Engineer: The target is a NIPSNAP domain-containing protein from Gammaproteobacteria, and the binder is a nanobody. Here are the two chains, each numbered sequentially from its first residue.
Target: MIFQLRQYDIHPGKMLAWIEVFETHIRPLHQRLGMTIHGAWQALDTNTFIWIRGFETEAAIDVLEAAYFGSPERKALGDLPQQLIEKMTITRLTDYDPPSTIS
Starting nanobody: QVQLQESGGGLVQAGGSLRLSCAASRSLSSKAILNWYRQPPGMQRELVATIIGGSVTEYADSVKGRFTISRDRARNTVYLQMNSLKPEDTGVYYCNALEVDEAGFRSEDYWGQGTQVTVSS

Folding the sequences together gives this model.
């Protein structure tokens, strides 16, 4: 499994609009295309939205992103996500294998 | 902005071969999706071949085993090798690139102007 921790700094006053876009359009489209969302959160102390999506393999990322960005649903959103998001940070994650990782 | 320029079209006898080229005006991201479409006379544009991430390929059933898509990243060029051509392969062939940024956050869609392929019986 490969995970992407996606951290979005949202423009001031735009968090509710972003959450509506995410829950109405982005999450359902990801799920319909077979991309797993492992969680989504609003930060307590900053205007930041954090979510995690997972993929079986590196090759699956490319194929599923092609389906996502090629879809009529994502094309219909246009630049709306970009208008709401000020800054984006992505951290790539994978499972670790304890106890060999610990020792 | 990216400009896509197709070449290699022309008139060919049935059973013949052509190789189409599509040159991009700059390097495209490693995540780019490169497509060949065709538009037969009087019909809608249809997808023919796709190469994703430089390695995963998919083809329309009507061209499987006859057409091969490939990408030369060093030359910023995508190719369509067309073998065993049939009159039904006649149409305008379009190169298309959907460039997804490295973050998987935004995309840009680019089209060439097309190149005519005519297969005579």
């Amino acid at each position: 499994m490969i995970f992407q921790l996606r951290q979005y700094d949202i423009h001031p006053g735009k968090m509710l609009a972003w959450i509506e876009v995410f829950e109405t359009h982005i999450r359902p489209l990801h799920q319909r295309l077979g991309m797993t969302i492992h969680g989504a959160w609003q930060a307590l102390d900053t205007n930041t939205f954090i979510w995690i999506r997972g993929f079986e393999t590196e090759a699956a990322i490319d194929v599923l992103e092609a389906a996502y960005f090629g879809s009529p649903e994502r094309k219909a959103l246009g630049d709306l996500p970009q208008q709401l998001i000020e800054k984006m940070t992505i951290t790539r994650l994978t499972d670790y294998d304890p106890p060999s990782t610990i020792s | 902005q990216v400009q896509l320029q197709e070449s290699g079209g022309g008139l060919v006898q049935a059973g013949g071969s052509l190789r189409l080229s599509c040159a991009a005006s700059r390097s495209l991201s490693s995540k780019a999706i490169l497509n060949w479409y065709r538009q037969p006379p009087g019909m809608q544009r249809e997808l023919v071949a796709t190469i994703i991430g430089g390695s995963v390929t998919e083809y329309a059933d009507s061209v499987k085993g006859r057409f091969t898509i490939s990408r030369d990243r060093a030359r910023n060029t995508v190719y369509l090798q067309m073998n065993s051509l049939k009159p039904e392969d006649t149409g305008v062939y379009y190169c298309n690139a959907l460039e997804v940024d490295e973050a998987g956050f935004r995309s840009e869609d680019y089209w060439g102007q097309g190149t005519q392929v005519t297969v005579s019986s």
How does the starting design sit on the target?

Analyst: Everything here, from the structures to the binding effects, is computed, and nothing has been measured. In the model, the nanobody lies across helical residues of the target and reaches some strand residues beside them. From CDR1, binder K31 forms salt bridges with target D62 and E65, and I33 packs against A66. From CDR2, I52 rests on D62 and A66. CDR3 does the most: L98, V100 and S107 gather around target F69, while F105 reaches P81, Q82, I85 and M88. R106 lies along Q82, D109 forms a salt bridge with K75, and the backbones of A103 and G104 hydrogen-bond to R6. This is the first working design.

Engineer: The first edit is G54S, in CDR2. What does a small hydroxyl side chain do there?

Analyst: G54S is predicted to be neutral, so the working design keeps G54. Neither the glycine nor the serine has a steady contact with the target. The likely reading is that this position sits too far from the target for a small polar group to matter.

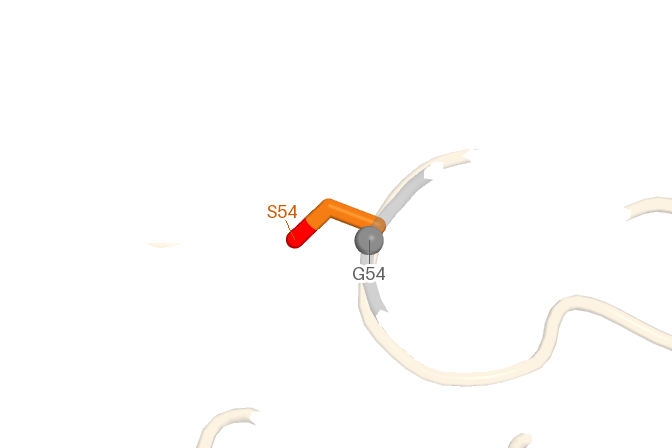
Close-up of G54S, with the old side chain in gray and the new one in orange; target residues would be blue, but none is close enough to be drawn. In every panel, a dashed line is a polar contact in that particular model; the discussion ignores those that don't recur across predictions.

Engineer: Next is G104L, in CDR3. How does the design fare with leucine in place of glycine?

Analyst: Predicted binding is far weaker, and G104 stays. In the working design, the G104 backbone hydrogen-bonds to target R6. With leucine, the model no longer settles on a reliable placement, so no new contacts can be read. Glycine has no side chain, and a plausible reason is that there is little room here for a bulky one.

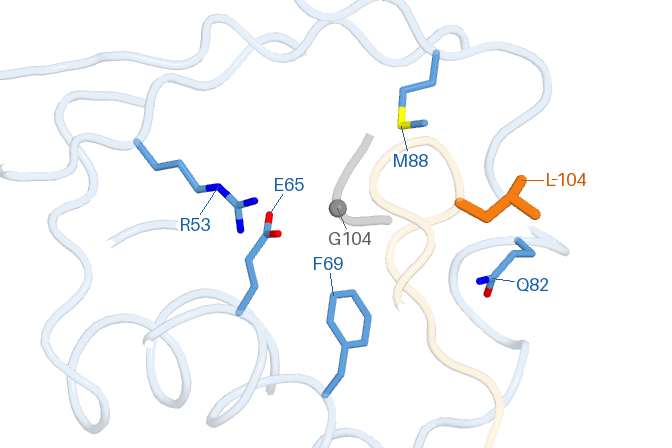
Close-up of G104L, the variant laid onto the earlier design's pose, with target residues R53, E65, F69, Q82 and M88.

Engineer: Now a pair, K31Q/L98P, touching CDR1 and CDR3. What is the result?

Analyst: The pair is predicted to be strongly deleterious, and neither edit is kept. K31 had salt bridges with target D62 and E65, and L98 packed on F69. The variant has no dependable pose. Glutamine is polar but uncharged, so it cannot replace those salt bridges, and proline is a smaller, more rigid residue than leucine. Either change could be costly, and this design cannot separate them.

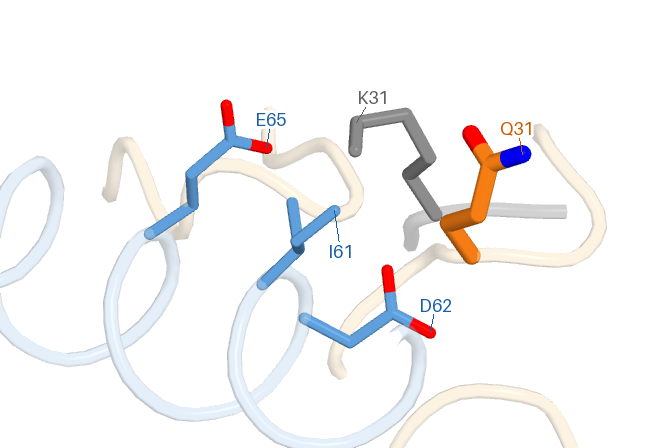
Close-up of K31Q, the variant laid onto the earlier design's pose, with target residues I61, D62 and E65.

Engineer: F105Q comes next, a single edit in CDR3. Does glutamine serve there?

Analyst: It is far inferior by the score, and F105 remains. The phenylalanine packs against target P81, Q82, I85 and M88, a largely nonpolar group. With glutamine, the predicted complex loses its definition. The probable cause is the swap of a large hydrophobic ring for a polar amide where the surroundings are mostly greasy.

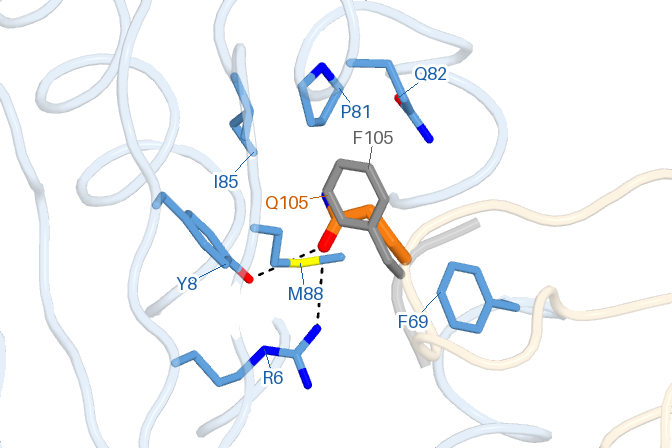
Close-up of F105Q, with target residues R6, Y8, F69, P81, Q82, I85 and M88.

Engineer: The following design carries I33F/L98S, one edit in CDR1 and one in CDR3. How does it compare?

Analyst: Predicted binding is much weaker, so I33 and L98 both stay. I33 packed on target A66 and L98 on F69. No trustworthy arrangement emerges for the variant. Serine is small and polar, a poor substitute for leucine against an aromatic ring, and phenylalanine may be too large beside A66. The two effects remain tangled.

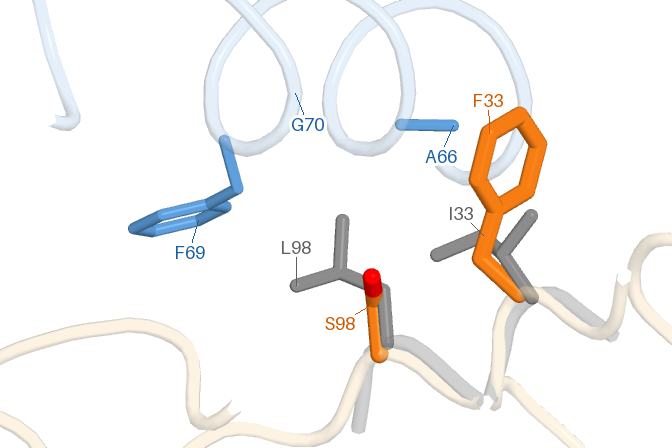
Close-up of I33F and L98S, the variant laid onto the earlier design's pose, with target residues A66, F69 and G70.

Engineer: Then A103G/F105L, two edits close together in CDR3. What happens?

Analyst: The pair is predicted to be deleterious, plainly though not drastically, and the working design is unchanged. Position 103 keeps its backbone hydrogen bond to target R6 as glycine. L105 still packs on Q82, I85 and M88 and gains a backbone hydrogen bond to R74, but it no longer packs on P81. Leucine is hydrophobic but lacks the flat aromatic ring, which may account for part of the loss. The share due to A103G is unknown.

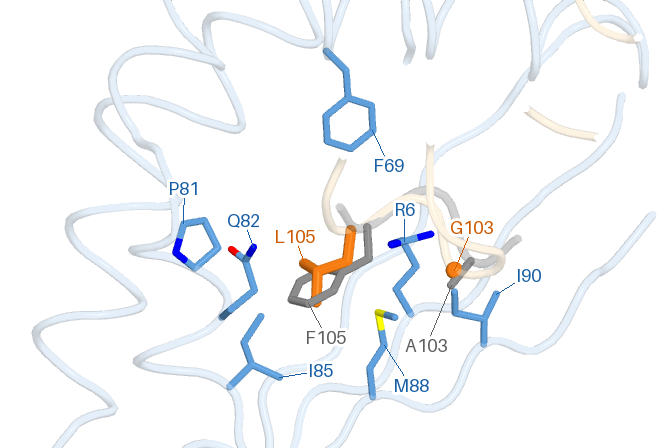
Close-up of A103G and F105L, with target residues R6, F69, P81, Q82, I85, M88 and I90.

Engineer: D109W is next, toward the end of CDR3. Can tryptophan stand in for the aspartate?

Analyst: The score says no, by a wide margin, and D109 is retained. The aspartate forms a salt bridge with target K75. Tryptophan has no negative charge to offer that lysine, and the model fails to converge on a credible pose. Losing the charge pairing is the simplest explanation, though the much greater bulk may also contribute.

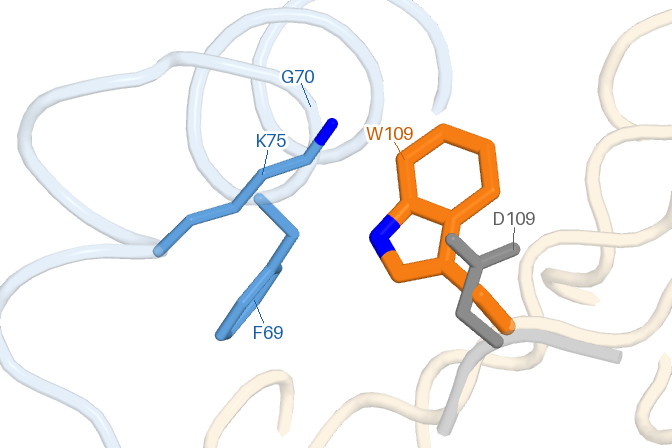
Close-up of D109W, with target residues F69, G70 and K75.

Engineer: What about I52K/G104Y, one edit in CDR2 and one in CDR3?

Analyst: It is predicted to be strongly deleterious, and both original residues stay. I52 packed on target D62 and A66, while the G104 backbone hydrogen-bonded to R6. With both changed, the placement becomes unreliable. A lysine might be expected to like D62, but it also gives up the hydrophobic isoleucine. G104L alone was already very costly, so tyrosine at 104 could explain this result by itself, and I52K remains unjudged.

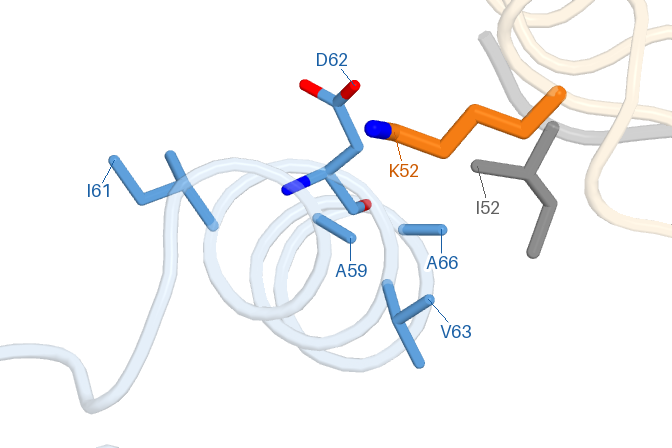
Close-up of I52K, the variant laid onto the earlier design's pose, with target residues A59, I61, D62, V63 and A66.

Engineer: The next design is G53R/F105Y, again pairing CDR2 with CDR3. Where does it land?

Analyst: It is inferior by the score, a clear loss but not a collapse, so neither edit is carried forward. G53 had only a marginal contact with target D62; R53 packs on it and forms a salt bridge. Meanwhile, K31 loses its own salt bridge with D62, so one charge pairing seems to be traded for another. Y105 holds Q82 and M88 and adds a backbone hydrogen bond to Q82, but drops P81 and I85. Tyrosine's added hydroxyl may suit that nonpolar group less well than plain phenylalanine.

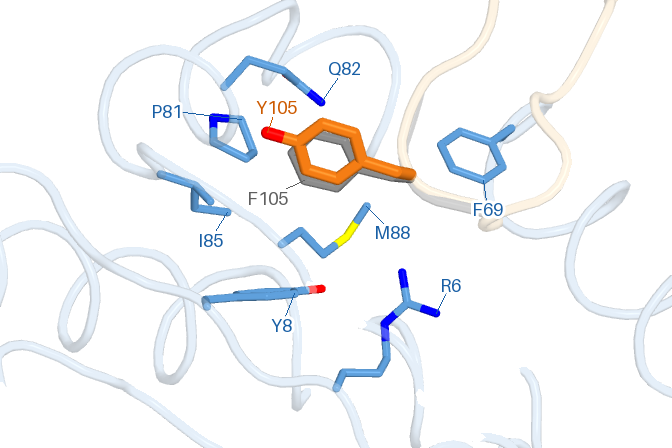
Close-up of F105Y, with target residues R6, Y8, F69, P81, Q82, I85 and M88.

Engineer: G53R appears again, now as G53R/V56T within CDR2. Does this version differ from the working design?

Analyst: Hardly: the pair is predicted to be neutral, and G53 and V56 stay. R53 again packs on target D62 and forms a salt bridge with it. At 56, valine and threonine alike make only a faint contact with V63. An extra salt bridge therefore brings no visible gain, perhaps because D62 already has a positive partner in K31.

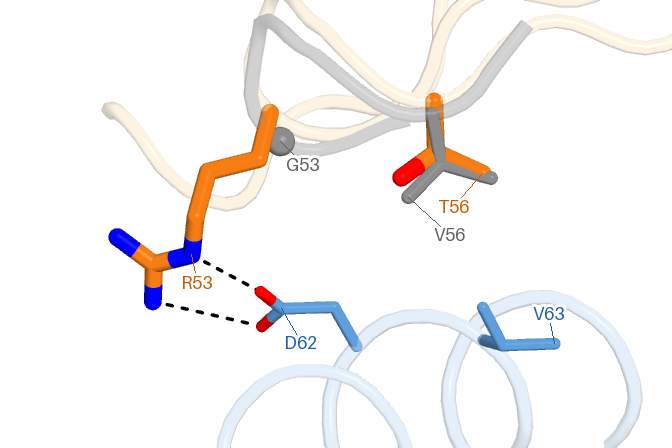
Close-up of G53R and V56T, with target residues D62 and V63.

Engineer: V100A is a single edit in CDR3. How much does trimming valine to alanine matter?

Analyst: A great deal: predicted binding is far weaker, and V100 is kept. The valine packs on target F69, and the alanine variant yields no pose worth reading. Alanine is still nonpolar but smaller, so the inference is that F69 needs the fuller hydrophobic surface.

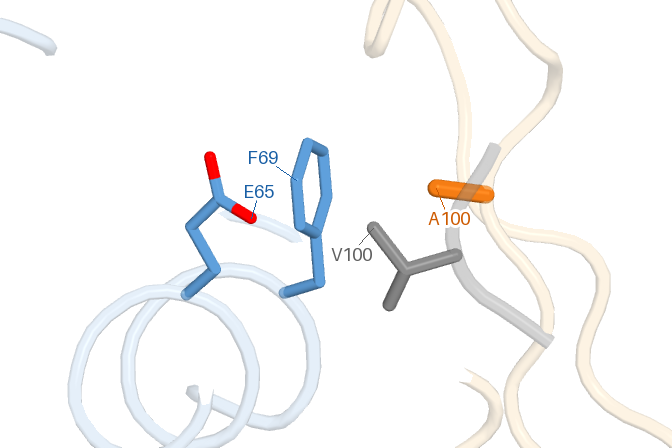
Close-up of V100A, with target residues E65 and F69.

Engineer: Now S29T/R106K, one edit in CDR1 and one in CDR3. What does the score say?

Analyst: The pair is predicted to be beneficial, and both edits enter the working design. The direct contacts don't explain why. Position 29 has no steady target contact as serine or threonine, and K106 packs on target Q82 just as R106 did, with the same positive charge. Elsewhere, the new model shows F105 with a backbone hydrogen bond to R74, and V56 now packing on V63. Whether those shifts drive the gain, and which edit deserves credit, is open.

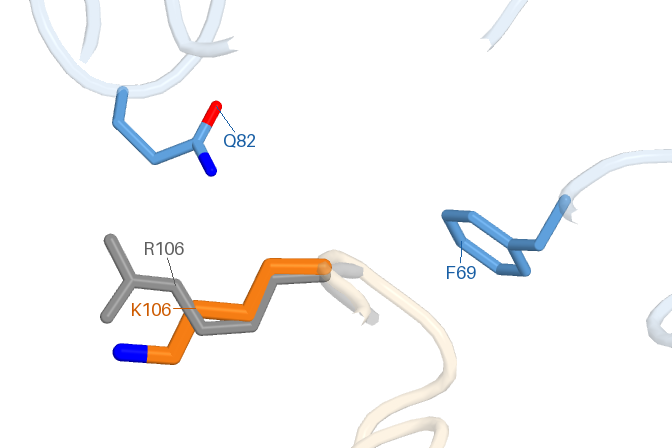
Close-up of R106K, with target residues F69 and Q82.

Engineer: From that updated design, the next is G104M/F105L, neighbors in CDR3. What is the outcome?

Analyst: It is far inferior by the score, and G104 and F105 stay. The working design has the G104 backbone bonded to target R6, and F105 packed on P81, Q82, I85 and M88 with its backbone bonded to R74. None of this can be confirmed in the variant, whose pose is uncertain. Methionine puts a long side chain where glycine had none, a likely problem given G104L. F105L may add to the damage, but its share can't be isolated.

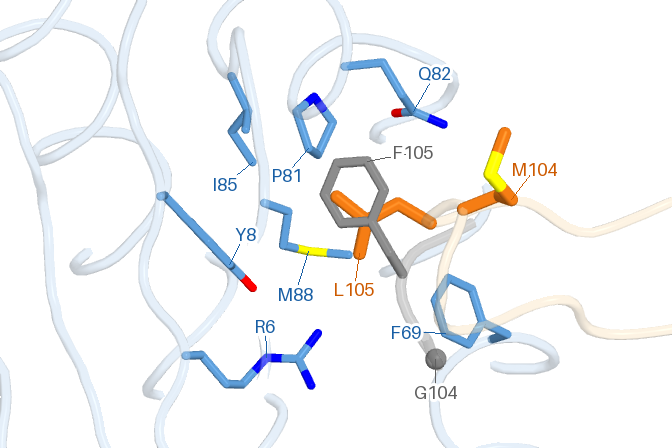
Close-up of G104M and F105L, with target residues R6, Y8, F69, P81, Q82, I85 and M88.

Engineer: V56S/G104A joins a CDR2 edit to the smallest possible side chain at 104. Is that tolerated?

Analyst: No, the pair is predicted to be strongly deleterious, leaving the working design as it was. V56 packed on target V63, and the G104 backbone bonded to R6; the variant gives no firm picture of either. Serine is more polar than valine and so less suited to V63. Alanine adds only a methyl group at 104, and whether that alone is too much cannot be told from this pair.

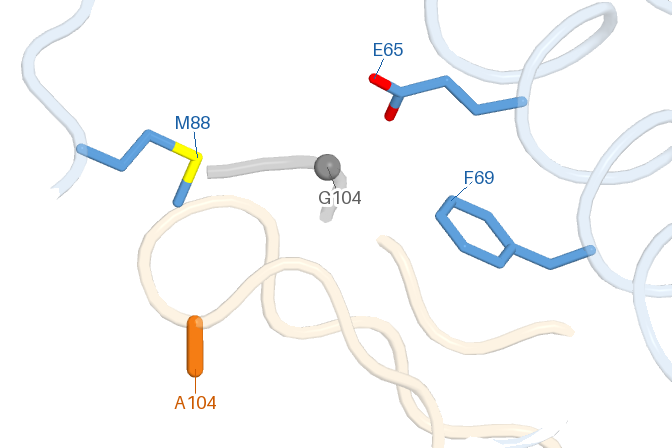
Close-up of G104A, the variant laid onto the earlier design's pose, with target residues E65, F69 and M88.

Engineer: I33Y/G104S comes next, spanning CDR1 and CDR3. How does it rank?

Analyst: Much lower than the working design, with far weaker predicted binding; I33 and G104 remain. I33 packs on target A66, and the G104 backbone bonds to R6. The variant's pose is too unsure to show what replaces them. Tyrosine is larger and more polar than isoleucine, and serine adds a side chain at 104, so either could be responsible.

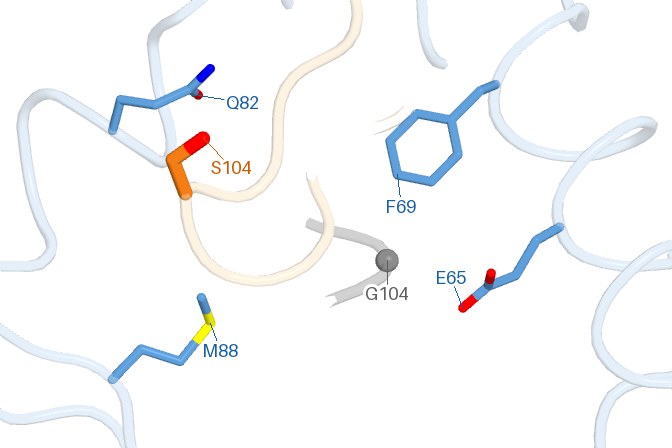
Close-up of G104S, the variant laid onto the earlier design's pose, with target residues E65, F69, Q82 and M88.

Engineer: F105W replaces one aromatic residue with a larger one. Does it hold the site?

Analyst: It is predicted to be strongly deleterious, so F105 stays. Phenylalanine packs on target P81, Q82, I85 and M88, with a backbone hydrogen bond to R74. With tryptophan, the modelled complex is no longer well determined. Since tryptophan is also aromatic, its extra size is the likelier difficulty, suggesting a space matched to phenylalanine.

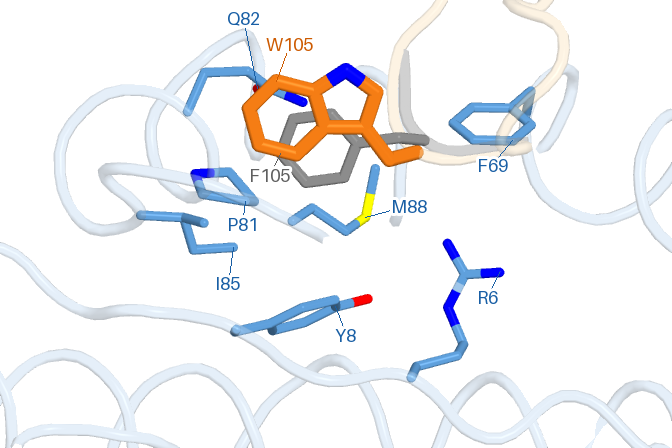
Close-up of F105W, with target residues R6, Y8, F69, P81, Q82, I85 and M88.

Engineer: G104S now stands alone, without the CDR1 edit. What does that show?

Analyst: On its own, G104S is far inferior by the score, and glycine is kept. The backbone bond to target R6 seen with G104 can't be confirmed, because the pose is again unreliable. Serine is small and polar, leucine large and greasy, yet each fails alone. That points to the presence of a side chain, more than its character, as the problem. It also means G104S is enough to account for the I33Y/G104S result, leaving I33Y unresolved.

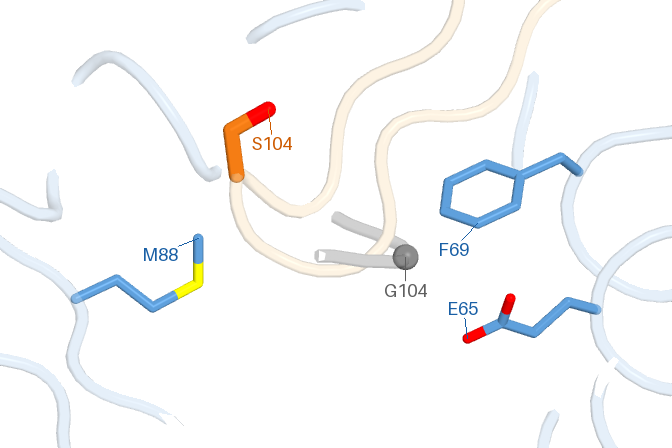
Close-up of G104S, the variant laid onto the earlier design's pose, with target residues E65, F69 and M88.

Engineer: The next design is I33M/G104L. What can be learned about methionine at 33?

Analyst: Very little, because the pair is predicted to be strongly deleterious and G104L had that effect alone. The working design keeps I33 on target A66 and the G104 backbone on R6. The variant offers no reliable contacts to compare. Methionine is hydrophobic and might be acceptable at 33, but this pairing cannot show it.

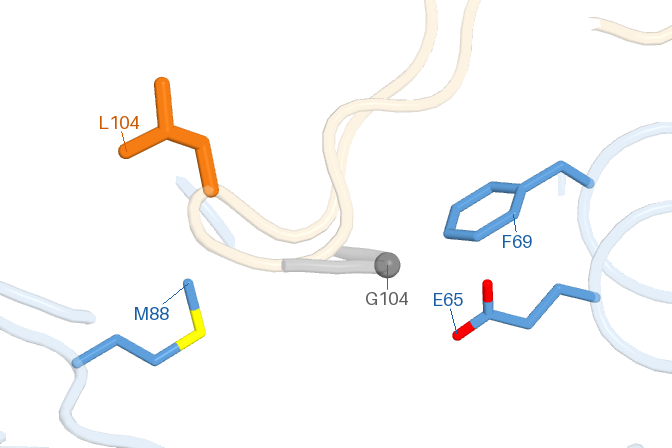
Close-up of G104L, the variant laid onto the earlier design's pose, with target residues E65, F69 and M88.

Engineer: And I33V, by itself in CDR1?

Analyst: I33V is superior by the score, a plain improvement, and it joins S29T and R106K in the working design. Valine packs on target A66 just as isoleucine did, so the listed contacts do not explain the gain. Valine is slightly smaller and equally nonpolar, which may suit a small partner like alanine a little better.

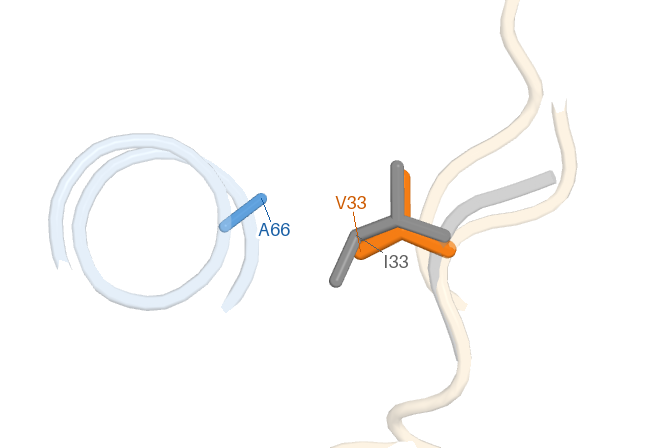
Close-up of I33V, with target residue A66.

Engineer: Which design is the overall best, and how does it compare with the start?

Analyst: It is this last one, carrying S29T/I33V/R106K, and its predicted binding is far stronger than the starting design's. The model places its interface with confidence.
Final design: QVQLQESGGGLVQAGGSLRLSCAASRSLTSKAVLNWYRQPPGMQRELVATIIGGSVTEYADSVKGRFTISRDRARNTVYLQMNSLKPEDTGVYYCNALEVDEAGFKSEDYWGQGTQVTVSS

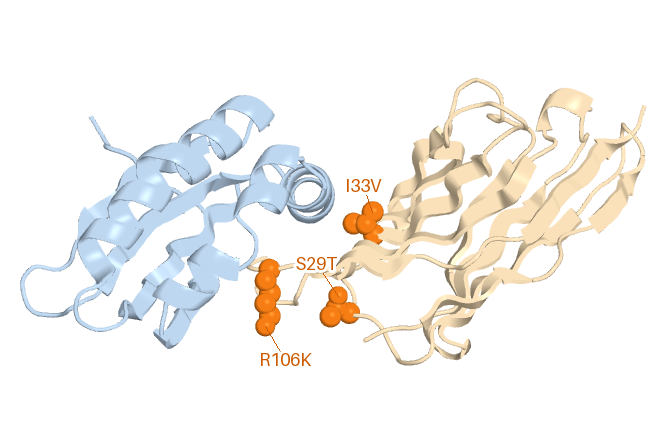
The whole final complex, with the target in pale blue, the binder in pale orange, and the side chains that differ from the start as orange spheres.

Engineer: What does this target want from a binder?

Analyst: The predictions favor a hydrophobic core flanked by matched charges. Around target F69, they favor nonpolar side chains at binder positions 98 and 100. V100A shows alone that even trimming is costly; at L98, proline and serine each came with another edit, so the evidence is less direct. Position 105 favors phenylalanine for P81, Q82, I85 and M88: glutamine and tryptophan fail alone, while leucine and tyrosine appear only in losing pairs.

Position 104 favors glycine, its backbone bonded to R6. Leucine and serine fail alone, and alanine, methionine and tyrosine fail in company, so any side chain there looks risky. Position 33 favors a compact nonpolar residue on A66, with valine ahead of isoleucine; phenylalanine, tyrosine and methionine were never tested alone. I52 offers similar packing on D62, V63 and A66, though its only replacement, lysine, was also paired.

For charge, the predictions favor a negative residue at 109 to meet K75, and a positive one at 31 to meet D62 and E65, the latter resting on a paired edit. A second positive residue at 53 adds a contact with D62 but no predicted gain. Position 106 accepts arginine or lysine along Q82, and the benefit of S29T/R106K can't be divided between them. The broader lesson is to protect the close-packed CDR3 core and make modest, like-for-like changes around it, remembering that an added contact does not guarantee stronger predicted binding.